The target was bacterial thioredoxin.

Target sequence: MLELTKDNFEKEVTKSEGLVVVDFWSESCDRCLEIMPDVKELAENYSDSAKFAKLDIKGNRRLAIGQKVLGLPSIVFYKDGEKVEHLSGEDLEIEDIENTLNEMI

Starting minibinder sequence: SSALRELFRELGLSDRVYRPFLHILDVSAREGEERSAREFLEDVKEDAIEWLRERSEEEVERNARAFYGPEGLRYSDEEVEERWERVLSQ

Co-folded model of the target and the binder:
């Protein structure tokens, strides 16, 4: 998965065409770490349909809050640079992400 | 600040979520220039308040630990409020 920072976010997400799925995470978020392997598997399975990326909010918290990410885990869907869906919470399951993804393909 | 407390009162938010809200806003001020932080916070404050209203105090505290780490909650409410007065007045 592509690693995002405040330096490449605009290029890779908000000025990128197509579907981009961003995994906002931190090392202090246990649920984020639990689901990350499953998100990586989704990224592989859907690589022809969407660009998956991850953003460690450590050092990028202002960027995350600017994207209205106030909680973790957060999986945010962008289409043609515009935020179109935001999944969030400790109860987030990989099936929720995959179902949302399939609605947008 | 008294402006933030008045806004909490108007929205019916409990005092128990006041501290996590202050820390969400405090981190954005610390990670940017003060002027830029104020503009940013004005953009997102309504969404942050809505976010807090939809969650229990326990959920908000767990999220604060996940989002900010253990050291992100080290400041007293008064210290955070004082910083916010300065940010909001710019």
């Amino acid at each position: 998965m592509l690693e995002l920072t405040k330096d490449n976010f605009e290029k890779e997400v908000t000025k990128s065409e197509g579907l981009v799925v961003v995994d906002f995470w931190s090392e202090s978020c246990d649920r984020c770490l639990e689901i990350m392997p499953d998100v990586k598997e989704l990224a592989e399975n859907y690589s022809d349909s969407a660009k998956f990326a991850k953003l460690d909010i450590k050092g990028n918290r202002r960027l995350a809050i600017g994207q209205k990410v106030l909680g973790l885990p957060s999986i945010v869907f962008y289409k043609d640079g515009e935020k179109v869906e935001h999944l969030s919470g400790e109860d987030l399951e990989i099936e929720d992400i995959e179902n949302t993804l399939n609605e947008m393909i | 600040s008294s402006a933030l407390r008045e806004l909490f009162r108007e929205l019916g938010l409990s005092d128990r979520v006041y501290r996590p809200f202050l820390h969400i806003l405090d981190v954005s001020a610390r990670e940017g220039e003060e002027r830029s932080a104020r503009e940013f916070l004005e953009d997102v404050k309504e969404d942050a308040i809505e976010w807090l209203r939809e969650r229990s105090e326990e959920e908000v505290e767990r999220n604060a630990r996940a989002f900010y780490g253990p050291e992100g909650l080290r400041y007293s409410d008064e210290e955070v409020e004082e910083r916010w007065e300065r940010v909001l007045s710019q």

All structures and binding outcomes below were computed predictions, not measurements.

## Variant 1: S36Q

The predicted outcome of S36Q was a gain in binding over the starting design. In a binder loop, S36 had hydrogen-bonded to target R62 through its backbone and side chain, whereas Q36 made no lasting contact. Binder V27 picked up packing against target R62, while binder E31 lost its hydrogen bond to that residue's backbone. These contacts did not readily explain the gain. S36Q became the baseline.

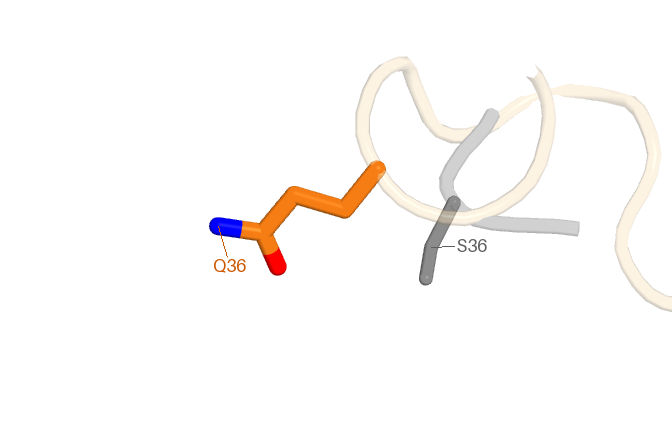
S36Q, with the old side chain gray and the new one orange; target residues, blue in close-ups, were too distant to draw here. The close-ups each come from a single predicted structure, whose polar contacts are dashed; a bond that most other predictions lack is treated as absent in the text.

## Variant 2: R35E+Q36T

With R35E+Q36T, the binder's modelled hold on the target tightened. Loop position 35 stayed clear of the target as either residue, while T36 restored the backbone and side-chain hydrogen bonds to target R62. Threonine's hydroxyl may have helped, but serine had made the same bonds and fared worse than glutamine, and the charge reversal at 35 could also have mattered. Both changes were carried forward.

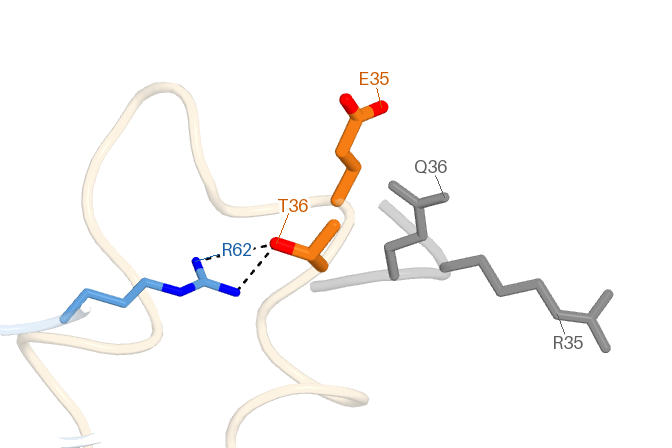
R35E+Q36T, shown with target R62.

## Variant 3: E33Q+F40Q+R62K

In the E33Q+F40Q+R62K variant, predicted recognition of the target was poorer. F40, in binder helix 3, had rested against target R62, I65 and G66, and the polar Q40 kept none of this. Binder Q33 touched target R62 without the backbone hydrogen bond of E33, and binder T36 lost its side-chain bond there. Binder K62 retained the salt bridge to target E90. Lost aromatic packing seemed the likeliest cause, though it was not isolated. The baseline stood.

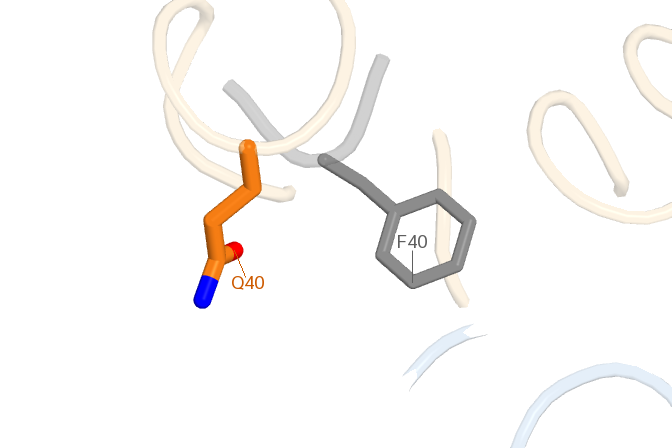
F40Q, with no target residue near enough to draw.

## Variant 4: R30E+Y68K

In the R30E+Y68K variant, the computed interaction was greatly weakened. E30, in binder helix 2, gained a hydrogen bond to the backbone of target R61. In helix 4, however, Y68 had lain against that arginine, and the lysine replacing it only grazed it. Trading an aromatic ring for a positive charge near an arginine may have outweighed the new bond. Neither change was kept.

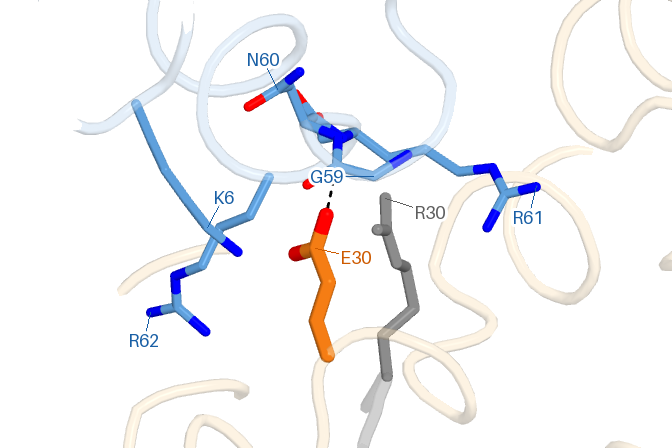
R30E, shown with target K6, G59, N60, R61 and R62.

## Variant 5: T36W+A48G+Y68I

T36W+A48G+Y68I was predicted to strongly disfavor binding. Binder W36 exchanged threonine's hydrogen bonds for packing against target R62 and I65. Meanwhile, binder F40 came away from target R62 and G66, and binder V44 from target I65, suggesting that the bulky indole displaced helix 3. Binder G48, a poor helix former, still only brushed target L70, and I68 replaced tyrosine's packing against target R61 with a backbone hydrogen bond. Binder N63 added a backbone bond to target L72. The set was dropped.

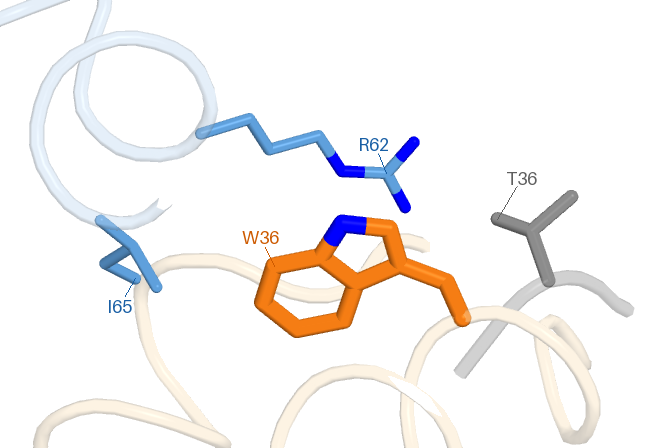
T36W, shown with target R62 and I65.

## Variant 6: E33G

The predicted outcome of E33G was a large gain in binding. This loop position kept its backbone hydrogen bond to target R62, and the backbones of binder S28 and G32 now bonded to the same arginine. Glycine can adopt conformations that are strained for other residues, and probably let the loop turn its carbonyl oxygens toward the positively charged side chain. E33G joined the baseline.

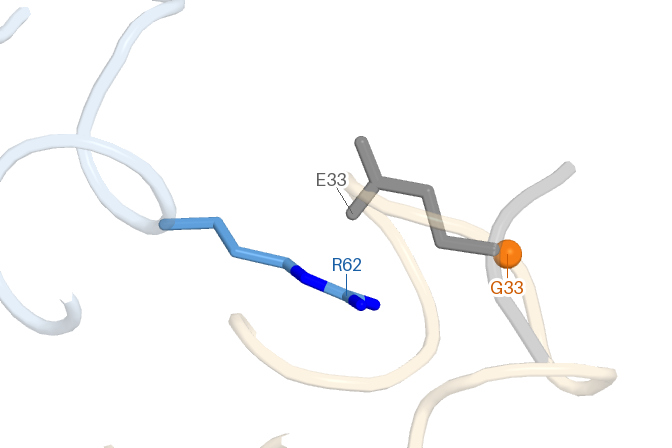
E33G, shown with target R62.

## Variant 7: H23R+S28A+E50R

With H23R+S28A+E50R, the predicted hold on the target tightened. Binder positions 23 in helix 2 and 50 in helix 3 had no persistent target contact before or after, and A28 kept serine's backbone hydrogen bond to target R62. The contacts did not explain the gain; alanine's preference for helices or the shift in charge might have contributed. All three changes were carried forward.

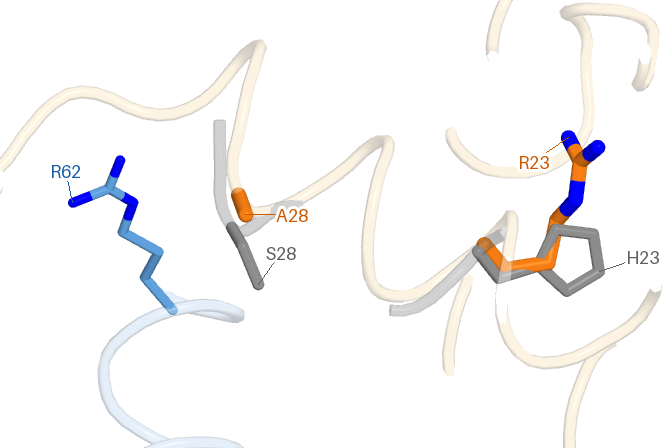
H23R+S28A, shown with target R62.

## Variant 8: F40M

In the F40M variant, modelled recognition of the target was much poorer. M40 still reached target R62 and I65 from helix 3, but binder A28 lost its backbone bond to target R62, and binder E71 its salt bridge to target R61. A flexible hydrophobic chain apparently could not replace the flat, rigid ring, which may have held the neighboring polar contacts in place. The baseline kept F40.

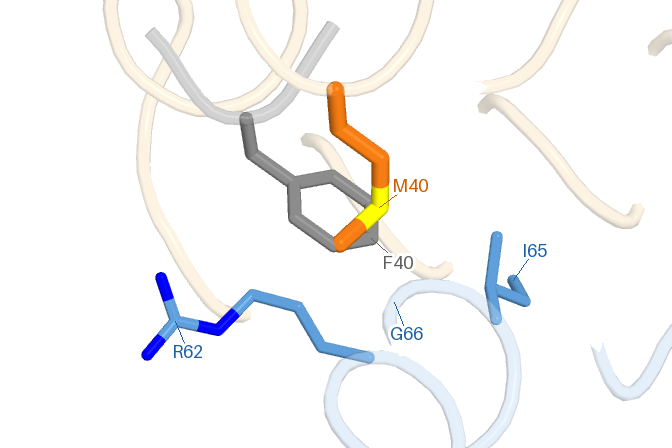
F40M, shown with target R62, I65 and G66.

## Variant 9: N63K+R65M+F67M

In the N63K+R65M+F67M variant, the predicted interaction was severely weakened, and the binder could not be placed reliably. In the baseline's helix 4, N63 had hydrogen-bonded to the backbone of target L70 and L72, and F67 had nestled among target I57, R61, I65, V69, L70, G71 and L72. Binder R65 had only skimmed target S28, so losing the amide or the ring was the more plausible cause. The baseline was retained.

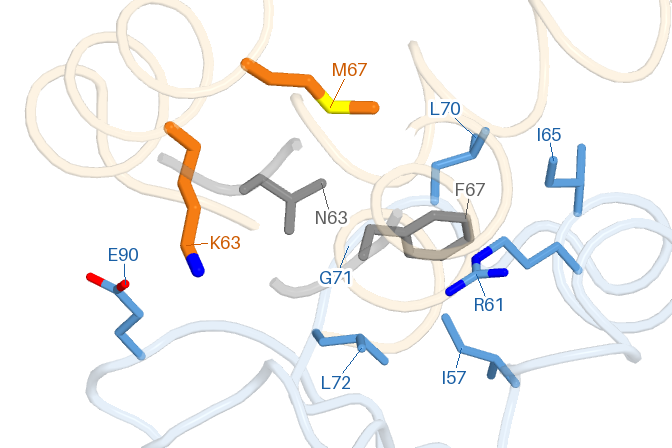
N63K+F67M laid onto the baseline pose, with target I57, R61, I65, L70, G71, L72 and E90.

## Variant 10: V27D+E31Y

V27D+E31Y strongly disfavored binding in the prediction. V27, in binder helix 2, had fitted against target R61, R62 and I65, but D27 touched only I65, a nonpolar partner ill suited to a carboxylate. In the loop, E31 had packed against target R61 and bonded to its backbone; Y31 lay against target R62 instead. Binder A28 lost its hydrogen bond to target R62, and binder F40 its packing there. Either change could have been responsible, and neither was kept.

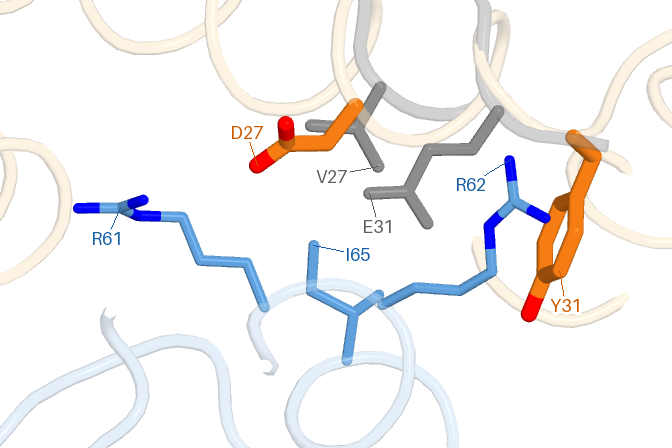
V27D+E31Y, shown with target R61, R62 and I65.

## Variant 11: W51Y+R62Y

The computed outcome of W51Y+R62Y was a large loss of binding. W51, in binder helix 3, had covered target L70 and G71, while the smaller Y51 scarcely reached target G71 and S88. Binder Y62 still met target E90 but could not form a salt bridge. Binder F67 added contact with target A64, yet the hydrogen bonds from binder N63 to target L70 and L72 and from binder A66 to target S26 disappeared, suggesting that helix 4 had shifted. The baseline stood.

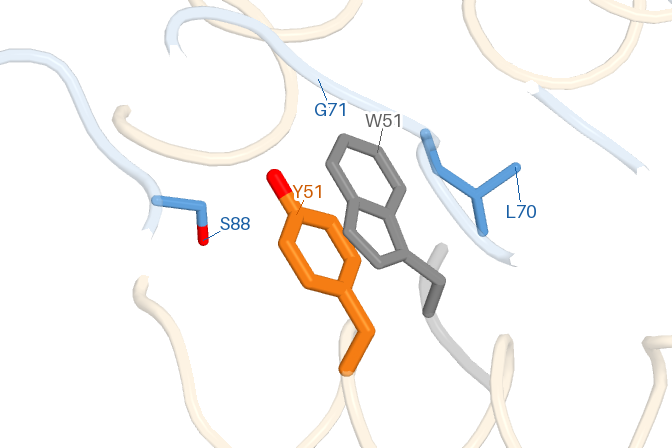
W51Y, shown with target L70, G71 and S88.

## Variant 12: R62E+E71A

With R62E+E71A, the predicted hold loosened sharply, and no dependable bound arrangement emerged. Binder R62 in helix 4 had formed a salt bridge with target E90, as had binder loop residue E71 with target R61. The changes would set an acid opposite an acid and remove the arginine's charged partner. This pointed to a need for complementary charge, without showing which pair mattered more. Both changes were discarded.

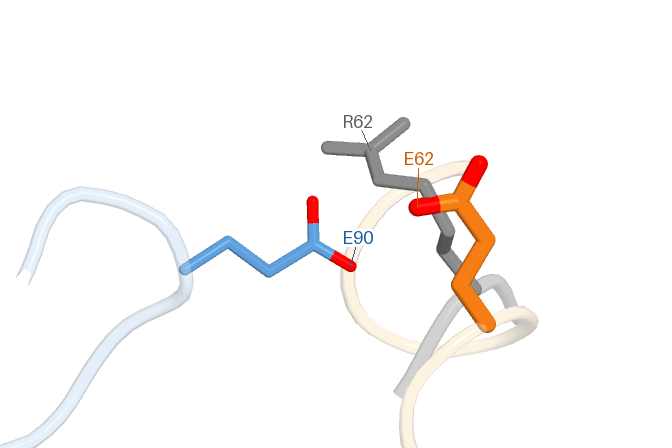
Binder R62E, shown with target E90.

## Variant 13: V27I+A37H+F67I

In the V27I+A37H+F67I variant, computed recognition was far poorer. Binder I27 kept valine's contacts, and H37 in helix 3 gave up only a marginal touch on target R62. Binder I67, however, reached just I57 and L72 of the target pocket that phenylalanine had filled, making it the main suspect. Binder E31, F40 and N63 each lost contact in part. Binder R55 and E59 gained bonds to the backbone of target S88 and E90, respectively, though E59 sat close to the like charge of E90. Nothing was carried forward.

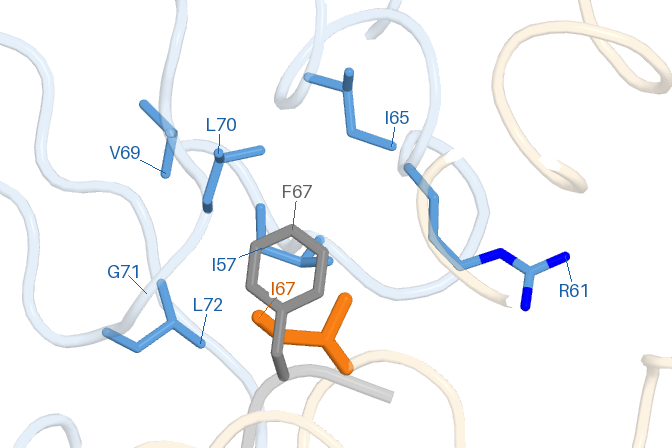
F67I, shown with target I57, R61, I65, V69, L70, G71 and L72.

## Variant 14: D47N+A66L+Y68R

In the D47N+A66L+Y68R variant, the modelled interaction was greatly weakened, leaving the binder's position uncertain. Binder D47 in helix 3 had formed a salt bridge with target K68, which neutral asparagine could not do. Binder A66 had sat against target C29 with its backbone bonded to target S26, where leucine may have been too large. Binder Y68 had made a backbone bond to target R61, which an arginine might repel. These possibilities were not separated, and the baseline stayed.

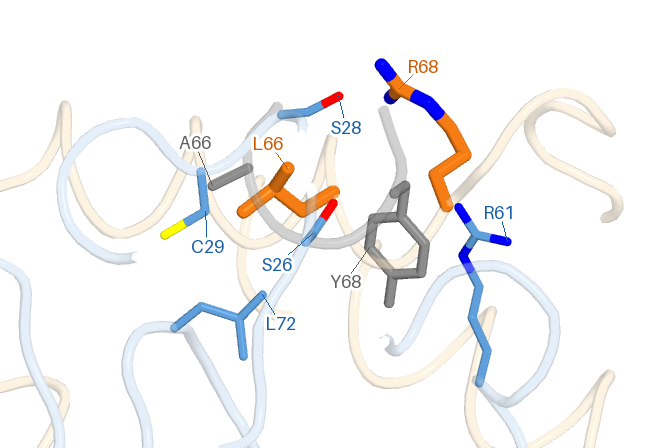
A66L+Y68R, shown with target S26, S28, C29, R61 and L72.

## Variant 15: E35D+A48W+P70M

E35D+A48W+P70M was predicted to disfavor binding heavily. In the binder's loops, D35 remained off the target, and M70, like proline, only grazed target S28. In helix 3, A48 had hardly reached target L70, whereas W48 pressed against target I65 and L70. The added packing left the loss unexplained; crowding by tryptophan or a looser loop without proline was possible. The set was dropped.

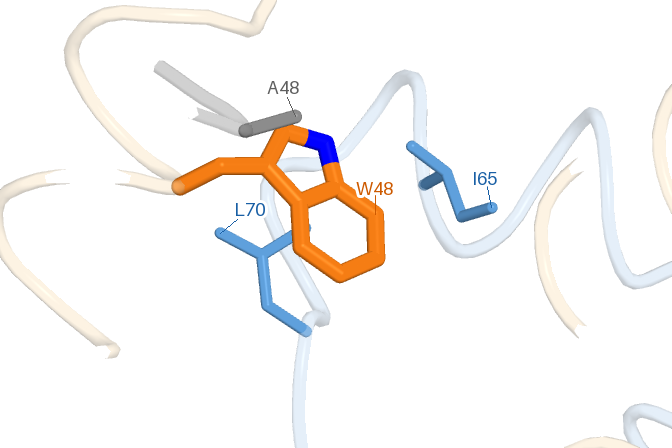
A48W, shown with target I65 and L70.

## Variant 16: D43K+A48E+N63F

The predicted outcome of D43K+A48E+N63F was a large loss of binding, with no trustworthy model of the complex. Phenylalanine could not supply the side-chain hydrogen bonds that binder N63 had made to the backbone of target L70 and L72. Binder D43 and A48 had lightly touched target K68 and L70, respectively, so the new charges might also have met a like charge and a nonpolar surface. The baseline was retained.

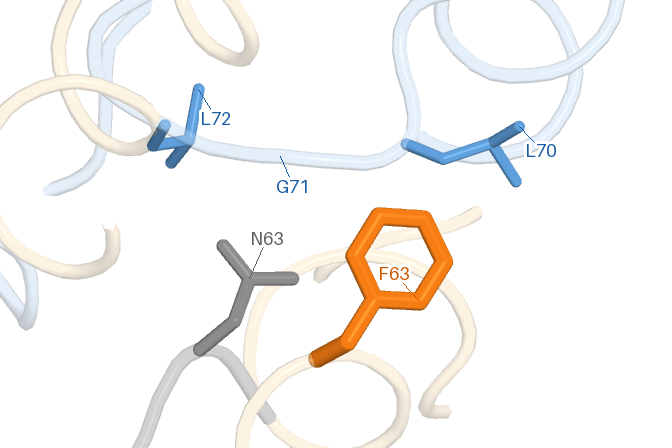
N63F laid onto the baseline pose, with target L70, G71 and L72.

## Variant 17: G33W

With G33W, the computed hold on the target loosened greatly. In this baseline, binder G33 had only a glancing contact with target R62. W33 found no stable partner, and binder A28 lost its backbone bond to that arginine. As with E33G, the result suggested that glycine mattered through the loop shape it allowed. G33 was kept.

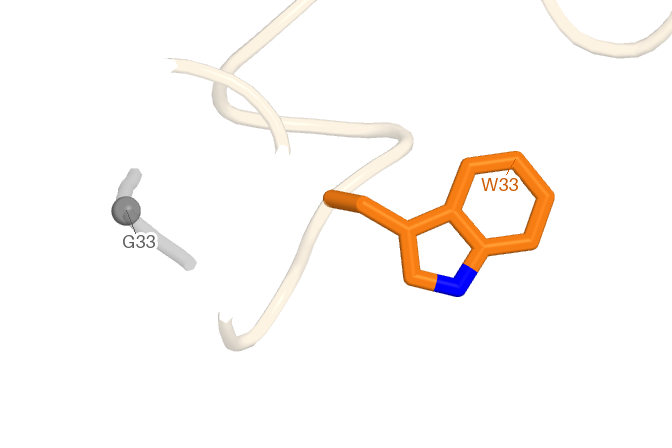
G33W, with no target residue near enough to draw.

## The best design and what the target favored

The best predicted binder was variant 7, far ahead of the start. It carried H23R+S28A+E33G+R35E+S36T+E50R, and its interface was modelled with confidence.

Final sequence: SSALRELFRELGLSDRVYRPFLRILDVAAREGGEETAREFLEDVKEDAIRWLRERSEEEVERNARAFYGPEGLRYSDEEVEERWERVLSQ

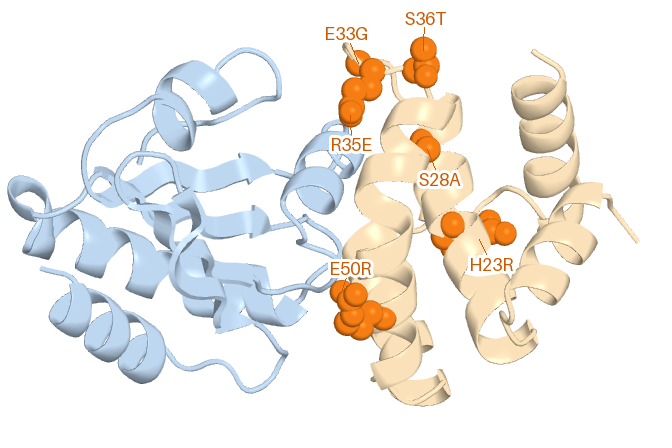
The final complex, with the target pale blue, the binder pale orange and side chains that differ from the start as orange spheres.

The predictions favored aromatic binder residues on the target's nonpolar surface: F67 in the pocket lined by target I57, I65, V69 and L72, F40 against target R62 and I65, and W51 over target L70 and G71. The aliphatic binder residues I24, V27 and V44 completed the packing around target I65.

Around that core, they favored complementary charges, with binder D47, R62 and E71 facing target K68, E90 and R61, respectively. They also favored the amide of binder N63 and the carboxylate of E31 for bonding to target backbone, a small A66 beside target C29, and Y68 near target R61. Glycine at binder position 33 appeared to let the nearby backbone engage target R62.

The choices that the predictions argued against were smaller or nonaromatic replacements at binder positions 40, 51 and 67, bulk at 33, 36, 48 and 66, acids at 27 and 62, positive charge at 68, and loss of the amide at 63. Of these preferences, only those for G33 and F40 rested on single changes; the rest were inferred from contacts and combined changes.